Q: The target is OBP45, an odorant-binding protein from the hoverfly Episyrphus balteatus, and the binder is a nanobody.

Target: MLAALASAANNLQMREDCARELQIKNYQRNTIPEGHLGKCFMKCMYEKNGVYDKENGFNIEKIYNEIKKHHSPRIAEGELLGLVENCVKESNKADDPCERVYRSSVCFDKLD

Starting design: EVQLVESGGGLVQAGGSLRLSCVASGITVSGNVIAWYRQPPGNERDWVATIYRELKIYADSVKGRFTVSRDNAKNTLYLQMNSLEPEDTATYYCWDFMNLIWGQGTLVTVSS

Co-folded model of the target and the binder:
């Protein structure tokens, strides 16, 4: 799911823009860089998709709407919203915004 | 300390209406994802409705009959239950996804 947010349709230009902003040399299309740089690449993609920004943090409603397109039928829609909130709460324990986005993405992937 | 206290349950005839309240302390209901659940006798707790800001989400079994709302000044959630059926008989709980807290519940009995 989170890789899907990073790779959503019409995202090629956004990925190239994020690679440029992060000064990633020899960016390989359809890849996410390793390590902390990859976490910051994901944050850049979240920002460009409007689901994260530095001042307001995660947009829980927008993330919920994106996840519910592909979520497991074993999770009711109203429960999914609360689980997204929990993921955000846990990831916000990190001070580094790139780490926050990474932790939230791992958590969201468990909501498949 | 976070607490949720449900009230308003009772005995009602099929076709009737009832309004449940969930008074919160230690959190603000306007800023959190809060849900109503119900537990029919001898069964698991089932999700009923979720409210977050202006977003209201309902289980299929209650759509069109139940309405969730809040009063921010009283820090209280409401569940307005209309066109009640015997299958709505359950103990109703409110649940805070952020703090993982249940209320003590309020019993609703719908007689045929």
């Amino acid at each position: 799911m989170l890789a899907a947010l990073a790779s959503a349709a019409n995202n090629l230009q956004m990925r190239e823009d994020c690679a440029r902003e992060l000064q990633i040399k020899n960016y390989q299309r359809n890849t996410i860089p390793e390590g902390h740089l990859g976490k910051c690449f994901m944050k850049c993609m979240y920002e460009k998709n409007g689901v994260y920004d530095k001042e307001n943090g995660f947009n829980i409603e927008k993330i919920y709407n994106e996840i519910k397109k592909h979520h497991s039928p074993r999770i009711a829609e109203g429960e999914l919203l609360g689980l997204v909130e929990n993921c955000v709460k846990e990831s916000n324990k990190a001070d580094d915004p790139c780490e926050r986005v990474y932790r939230s993405s791992v958590c969201f992937d468990k909501l498949d | 300390e976070v607490q949720l206290v449900e009230s308003g349950g009772g005995l009602v005839q099929a076709g009737g209406s009832l309004r449940l309240s969930c008074v919160a302390s230690g959190i603000t209901v306007s800023g959190n994802v809060i849900a109503w659940y119900r537990q029919p006798p001898g069964n698991e707790r089932d999700w009923v409705a979720t409210i977050y800001r202006e977003l209201k989400i309902y289980a299929d079994s209650v759509k069109g009959r139940f309405t969730v709302s809040r009063d921010n000044a009283k820090n209280t959630l409401y569940l307005q239950m209309n066109s009640l059926e015997p299958e709505d008989t359950a103990t109703y709980y409110c649940w805070d996804f952020m703090n993982l807290i249940w209320g003590q519940g309020t019993l609703v009995t719908v007689s045929s």

How does this design sit?

A: It lies across a helical face of the target. Numbered sequentially rather than by an antibody scheme, its CDR2 residues Tyr52, Leu55 and Ile57 gather around target Leu81, while Val33 in CDR1 meets target Leu81, Gly82 and Glu85. In CDR3, Phe97 rests on target Glu79 and Gly82, and Met98 on target Glu85 and Lys89. Framework residues Tyr37 and Trp47 also reach target Glu79. All structures and outcomes here are computed predictions, not measurements.

Q: What happens with Ile57Asp and Met98Gln?

A: The pair is predicted to improve binding and becomes the reference, the design that edits are made on and compared with. Ile57 touched target Tyr64, Glu77, Gly78 and Leu81; Asp57 keeps Tyr64, hydrogen-bonds to it and forms a salt bridge with target Lys68. Gln98 gives up target Lys89 and hydrogen-bonds to target Glu85. These polar partners plausibly suit the new side chains, but neither edit can be credited alone.

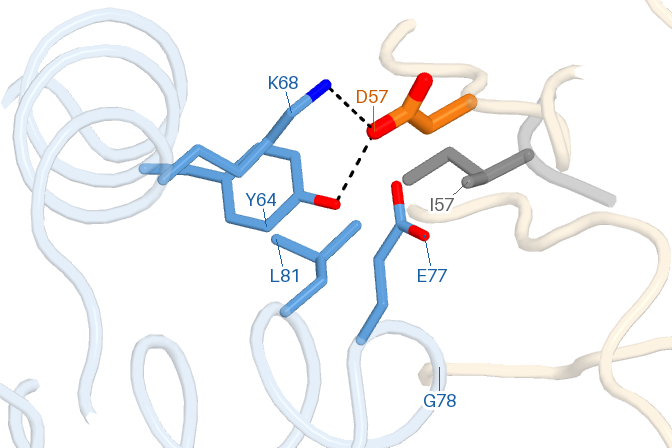
Ile57Asp, with the old side chain gray, the new one orange, and target Tyr64, Lys68, Glu77, Gly78 and Leu81 blue. Only one of the repeated predictions is pictured each time, with dashes for its possible hydrogen bonds; the text goes by what most predictions agree on, which may be fewer bonds.

Q: How about Thr50Ile, Tyr52Asn and Phe97Lys?

A: Predicted binding is greatly reduced. In the reference, Thr50 touches target Leu81, Tyr52 meets target Ile60 and Glu85, and Phe97 covers target Glu79 and Gly82. The variant cannot be placed reliably, so blaming the loss of two aromatic rings is only a guess.

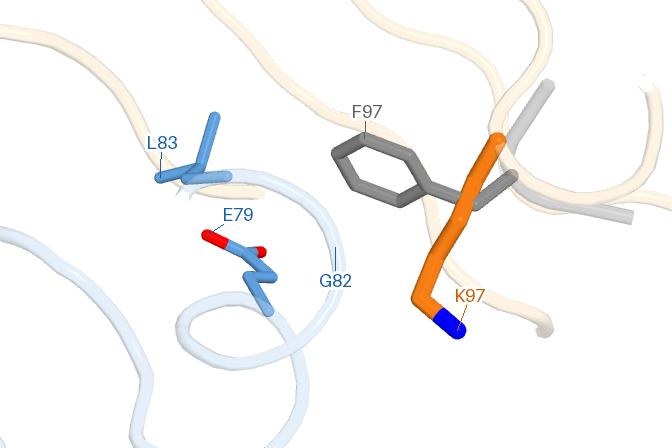
Phe97Lys beside target Glu79, Gly82 and Leu83.

Q: And Leu55Val with Phe97Asn?

A: Predicted binding is about unchanged, and the reference stays. Val55 keeps leucine's contacts with target Glu61 and Leu81. Asn97 leaves target Glu79 but stays against target Gly82, hydrogen-bonding to its backbone and to target Asn86. Those bonds may make up for the missing ring.

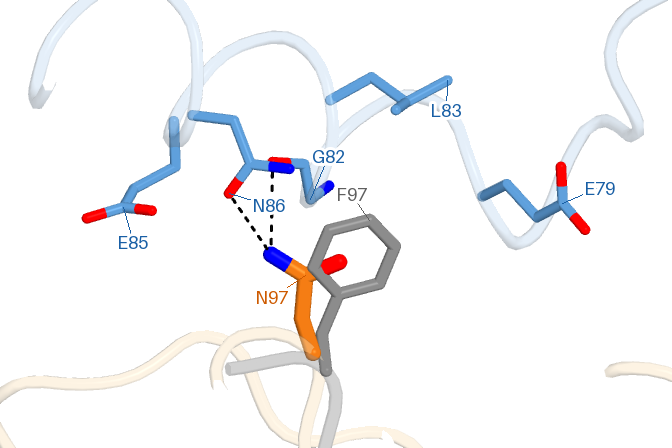
Phe97Asn with target Glu79, Gly82, Leu83, Glu85 and Asn86.

Q: What do Val33Lys and Leu55Arg do?

A: They are predicted to impair binding severely. Val33 sat against target Gly82 and Glu85, and Leu55 against target Glu61 and Leu81; no dependable arrangement emerges for their replacements. Despite the nearby glutamates, long positive side chains may fit poorly where compact nonpolar ones lay.

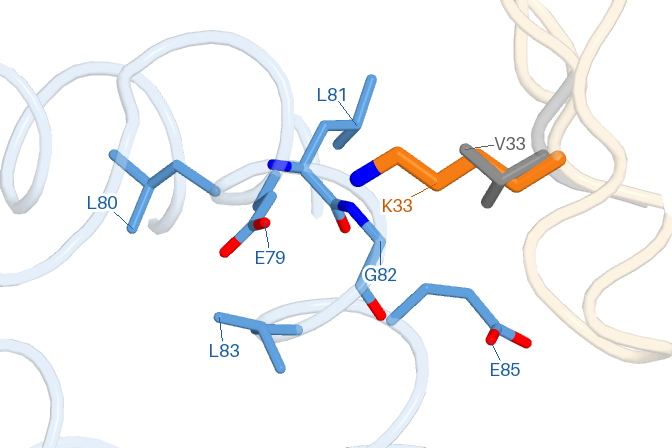
Val33Lys laid onto the reference pose, with target residues Glu79 to Leu83 and Glu85.

Q: What comes of Asp57Ala with Phe97Arg?

A: This is a far poorer predicted binder, and its position on the target is uncertain. Alanine cannot make aspartate's polar links to target Tyr64 and Lys68, and arginine puts a charge where a ring covered target Gly82. Either could be responsible.

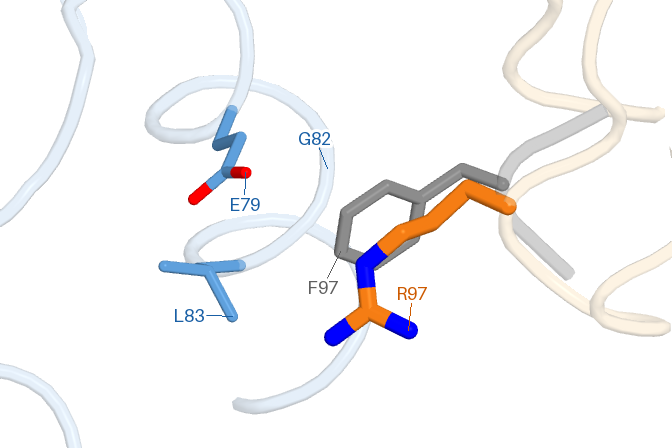
Phe97Arg near target Glu79, Gly82 and Leu83.

Q: How does the step with Leu55Val and Asp57Glu fare?

A: Predicted binding falls sharply, with no trustworthy pose to inspect. Val55 was tolerated alongside Asn97, so suspicion falls on Glu57. It keeps the charge, but its extra carbon might spoil the fit with target Tyr64 and Lys68. This step does not isolate that.

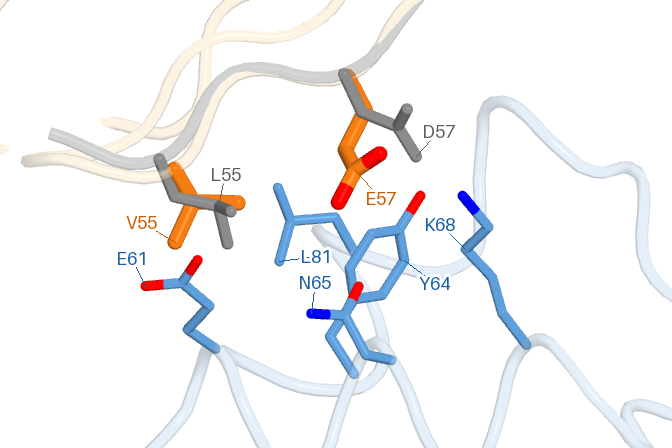
Asp57Glu and Leu55Val laid onto the reference pose, with target Glu61, Tyr64, Lys68 and Leu81.

Q: What about Leu55Ile and Asp57Met?

A: Together they are predicted to impair binding. Ile55 keeps target Glu61 but loses target Leu81. Met57 exchanges aspartate's hydrogen bond and salt bridge for contact with target Tyr64, Glu77, Gly78 and Leu81, as the starting isoleucine had. That added packing apparently fails to offset what the pair gives up.

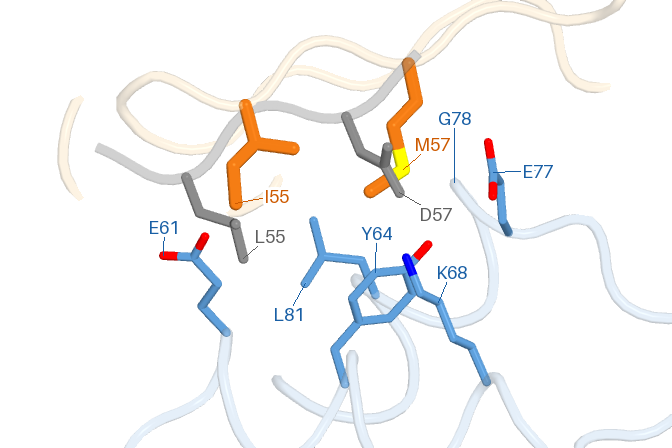
Asp57Met and Leu55Ile among target Glu61, Tyr64, Lys68, Glu77, Gly78 and Leu81.

Q: And Phe97Leu by itself?

A: Predicted binding is much reduced. Leu97 still touches target Glu79 but no longer target Gly82. Glycine leaves a flat, exposed patch on a helix, which a ring can cover well. The tolerated Asn97 also reached that patch, suggesting that contact there matters more than simply being nonpolar.

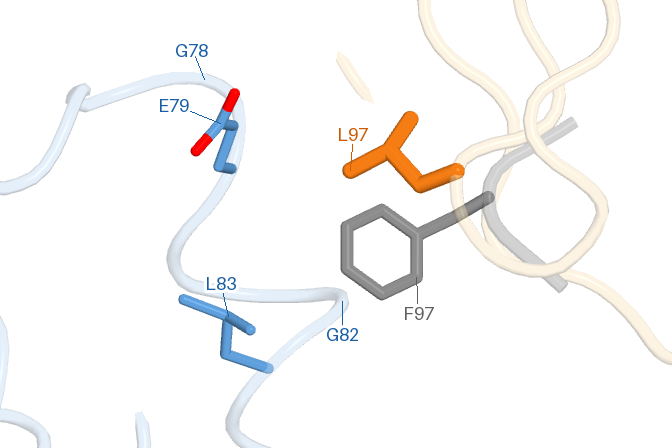
Phe97Leu with target Gly78, Glu79, Gly82 and Leu83.

Q: What follows from Gly31Asn, Tyr52Leu and Leu55Phe?

A: The result is a better predicted binder, and all three edits enter the reference. Phe55 adds target Tyr64 to leucine's contacts with target Glu61 and Leu81. Leu52 trades target Ile60 for Leu81 while keeping Glu85, and the binder's Arg53 gains a salt bridge to that glutamate. Asn31 only grazes target Lys89, where glycine had no lasting contact. Closer nonpolar packing and the new bridge could both contribute.

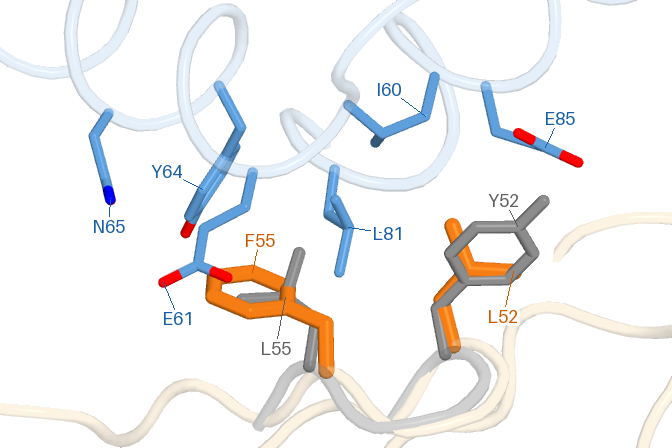
Leu55Phe and Tyr52Leu among target Ile60, Glu61, Tyr64, Leu81 and Glu85.

Q: How do Val33Thr, Phe55Leu and Phe97Tyr compare?

A: They reduce predicted binding. Thr33 gains a hydrogen bond to target Glu85, but Leu55 loses target Tyr64. Phe97 in this reference touches target Glu79, Gly82 and Leu83, whereas Tyr97 keeps only Gly82. The lost packing may outweigh the new bond.

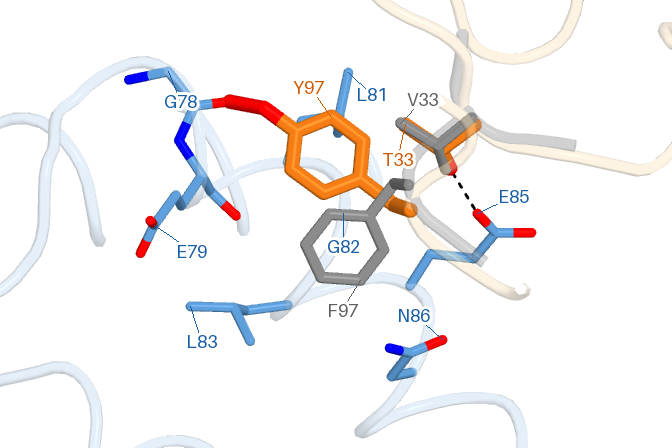
Phe97Tyr and Val33Thr with target Glu79, Leu81, Gly82, Leu83 and Glu85.

Q: What does Leu52Tyr do alone?

A: This reversal is predicted to impair binding. Tyrosine swaps target Leu81 for Ile60, and the binder's Arg53 loses its bridge to target Glu85, although the binder's Gln98 regains a hydrogen bond there. Leucine is thus preferred in this setting, perhaps because it covers target Leu81 while leaving room for the bridge.

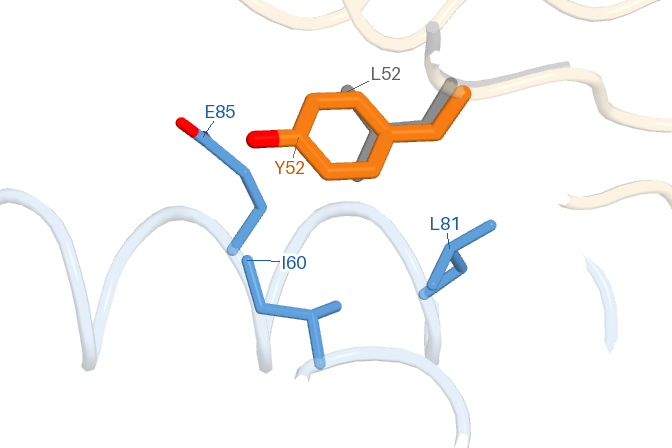
Leu52Tyr beside target Ile60, Leu81 and Glu85.

Q: And the step combining Thr50Val, Leu52Ile and Phe55Leu?

A: It gives a much poorer predicted binder, and the pose shifts. Val50 still meets target Leu81, Ile52 moves from target Glu85 toward Ile60, Glu61 and Tyr64, and Leu55 leaves target Leu81. The binder also loses its Arg53 bridge and Val33's contact with target Gly82. Modest changes in shape seem to unsettle the wider interface when combined.

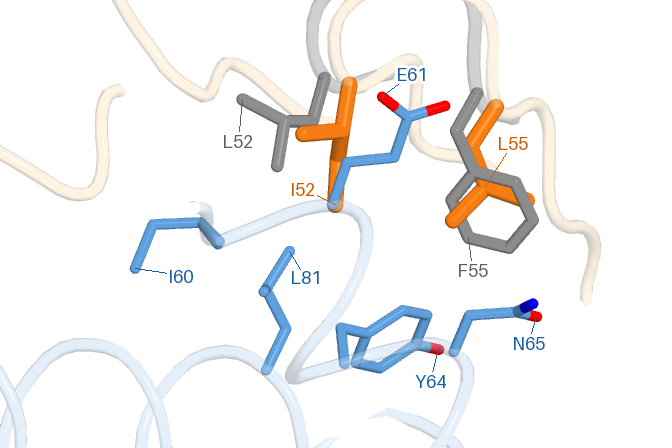
Phe55Leu and Leu52Ile, with the old binder laid onto the new pose, near target Ile60, Glu61, Tyr64 and Leu81.

Q: What happens with Leu100Arg?

A: Predicted binding is improved, and Arg100 joins the reference. Leucine at this CDR3 position had no consistent contact, while arginine forms a salt bridge with target Glu79. A long positive side chain appears to pick up an available partner without displacing other contacts.

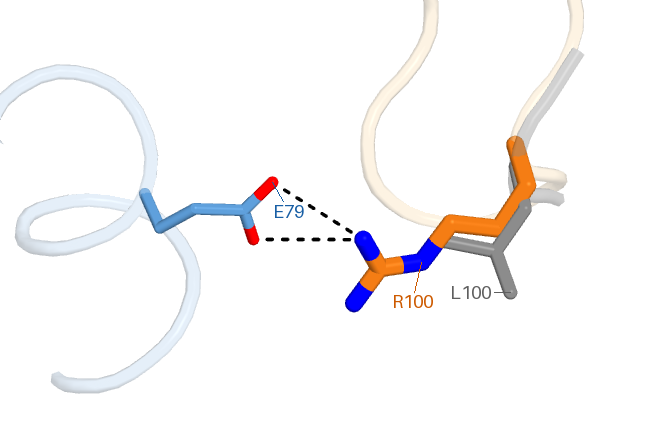
Leu100Arg and target Glu79.

Q: How about Asp57Ile?

A: Predicted binding is essentially unchanged, so Asp57 stays. Isoleucine loses the hydrogen bond to target Tyr64 and the bridge to target Lys68, but lies against target Tyr64 and Leu81. Nonpolar contact seems able to replace the polar links, which cautions against crediting aspartate for the first step's gain.

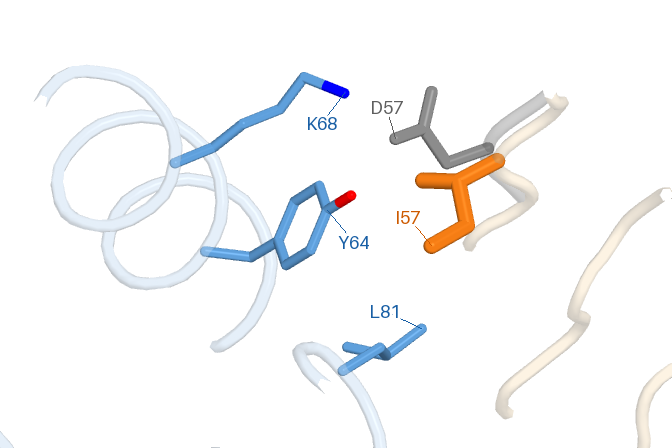
Asp57Ile with target Tyr64, Lys68 and Leu81.

Q: And Asn31Asp?

A: It makes little difference to predicted binding and is not kept. Asn31 only brushed target Lys89, and aspartate finds no stable partner, so this CDR1 position probably contributes little.

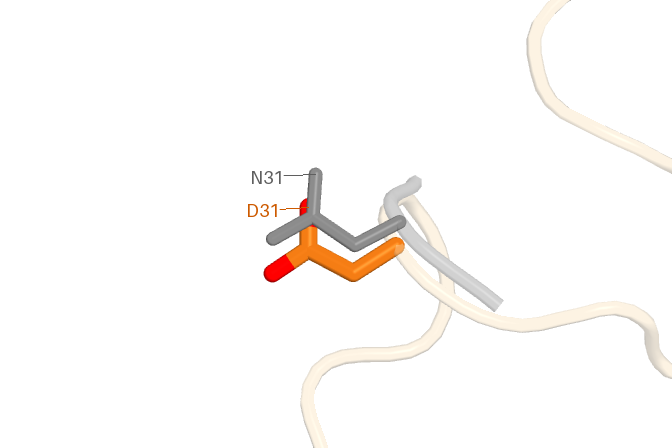
Asn31Asp, with no target residue close enough to draw.

Q: What do Phe55Tyr and Asp57Val do?

A: They are predicted to impair binding greatly. Tyr55 retains the ring's contacts and adds a hydrogen bond to target Asn65. Val57 touches only target Tyr64, with neither aspartate's polar links nor isoleucine's reach to target Leu81. The binder's Arg100 bridge also disappears. Sparse contact at position 57 is a possible cause, but a cost from tyrosine's hydroxyl cannot be excluded.

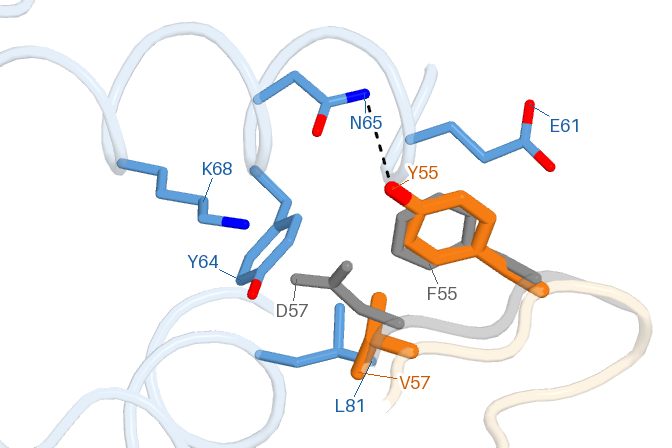
Phe55Tyr and Asp57Val among target Glu61, Tyr64, Asn65, Lys68 and Leu81.

Q: What comes of Val29Ile with Asp57Ile?

A: Predicted binding holds about level, and the reference stands. Neither residue at binder position 29 makes lasting contact, and Ile57 again trades polar links for packing on target Tyr64 and Leu81. The binder loses its Arg100 bridge and Thr50's contact with target Leu81. The contacts do not explain why this costs so little, and they leave the bridge's importance in doubt.

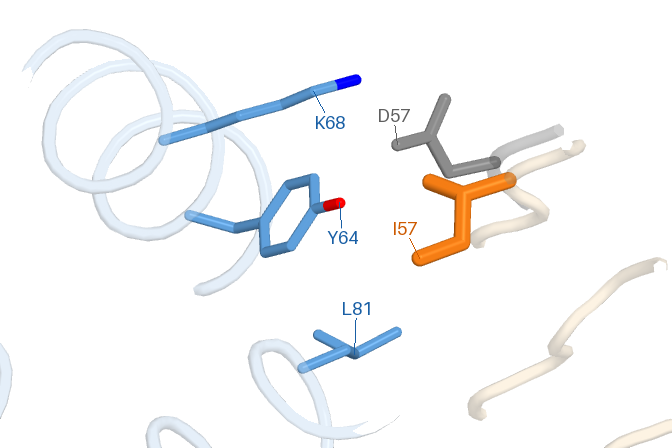
Asp57Ile beside target Tyr64, Lys68 and Leu81.

Q: How do Asn32Gly, Glu54Ala and Asp57Ile fare?

A: This is a comparable predicted binder, and the edits are not carried forward. Binder positions 32 and 54 have no regular contact before or after, while Ile57 settles against target Tyr64 and Leu81 as it does alone.

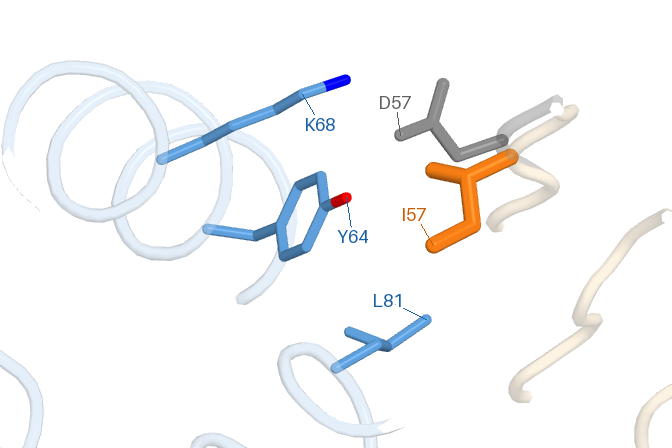
Asp57Ile near target Tyr64, Lys68 and Leu81.

Q: And Asp57Gly?

A: Predicted binding is drastically reduced, and no reliable placement is found. Glycine removes the side chain that met target Tyr64 and Lys68 and, unlike isoleucine, offers nothing in exchange. It may also make CDR2 more flexible.

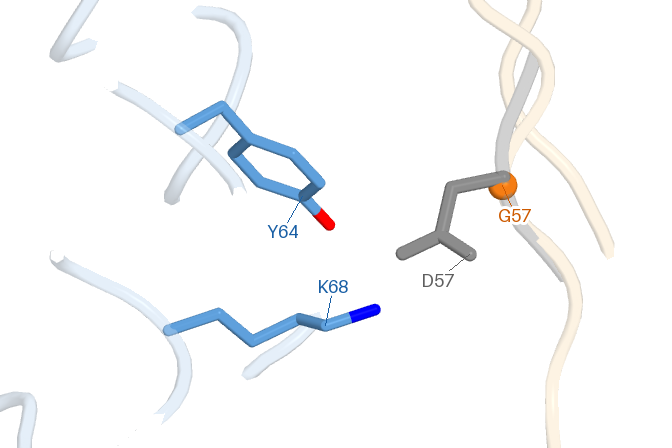
Asp57Gly laid onto the reference pose, with target Tyr64 and Lys68.

Q: Which design is best overall?

A: The reference carrying Gly31Asn, Tyr52Leu, Leu55Phe, Ile57Asp, Met98Gln and Leu100Arg. It is a far better predicted binder than the start, with moderate confidence in its modelled interface.

Its sequence is: EVQLVESGGGLVQAGGSLRLSCVASGITVSNNVIAWYRQPPGNERDWVATILREFKDYADSVKGRFTVSRDNAKNTLYLQMNSLEPEDTATYYCWDFQNRIWGQGTLVTVSS

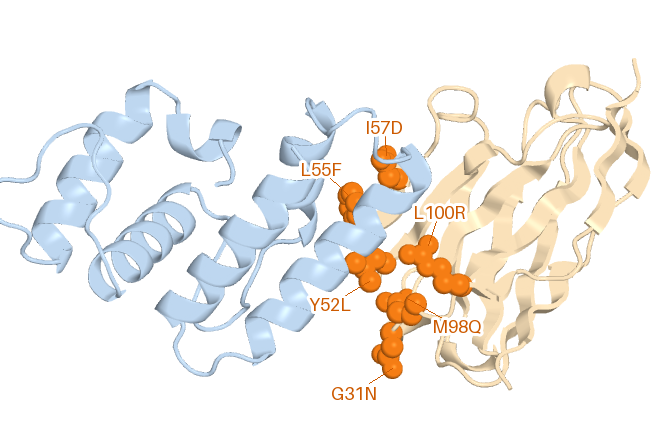
The whole final complex, with the target pale blue, the binder pale orange and side chains that differ from the start as orange spheres.

Q: What does this target want from a binder?

A: The predictions favor a nonpolar center over target Tyr64, Leu81 and Gly82. On the binder, that means leucine rather than tyrosine at 52 and phenylalanine at 55, with compact Val33 and Thr50 alongside, though the choices at 33, 50 and 55 rest on combined edits. Position 97 should cover target Gly82: phenylalanine does, and asparagine may substitute through hydrogen bonds. Position 57 does best engaging target Tyr64 plus a second partner, either Lys68 through aspartate or Leu81 through isoleucine.

At the edge, the predictions favor positive side chains near the target's glutamates, with binder Arg53 facing target Glu85 and binder Arg100 facing target Glu79, although the latter bridge can vanish without evident cost. They disfavor glycine at binder position 57 and leucine at 97. With less certainty about the individual cause, they also argue against lysine at 33, arginine at 55, either at 97, and alanine, valine or glutamate at 57.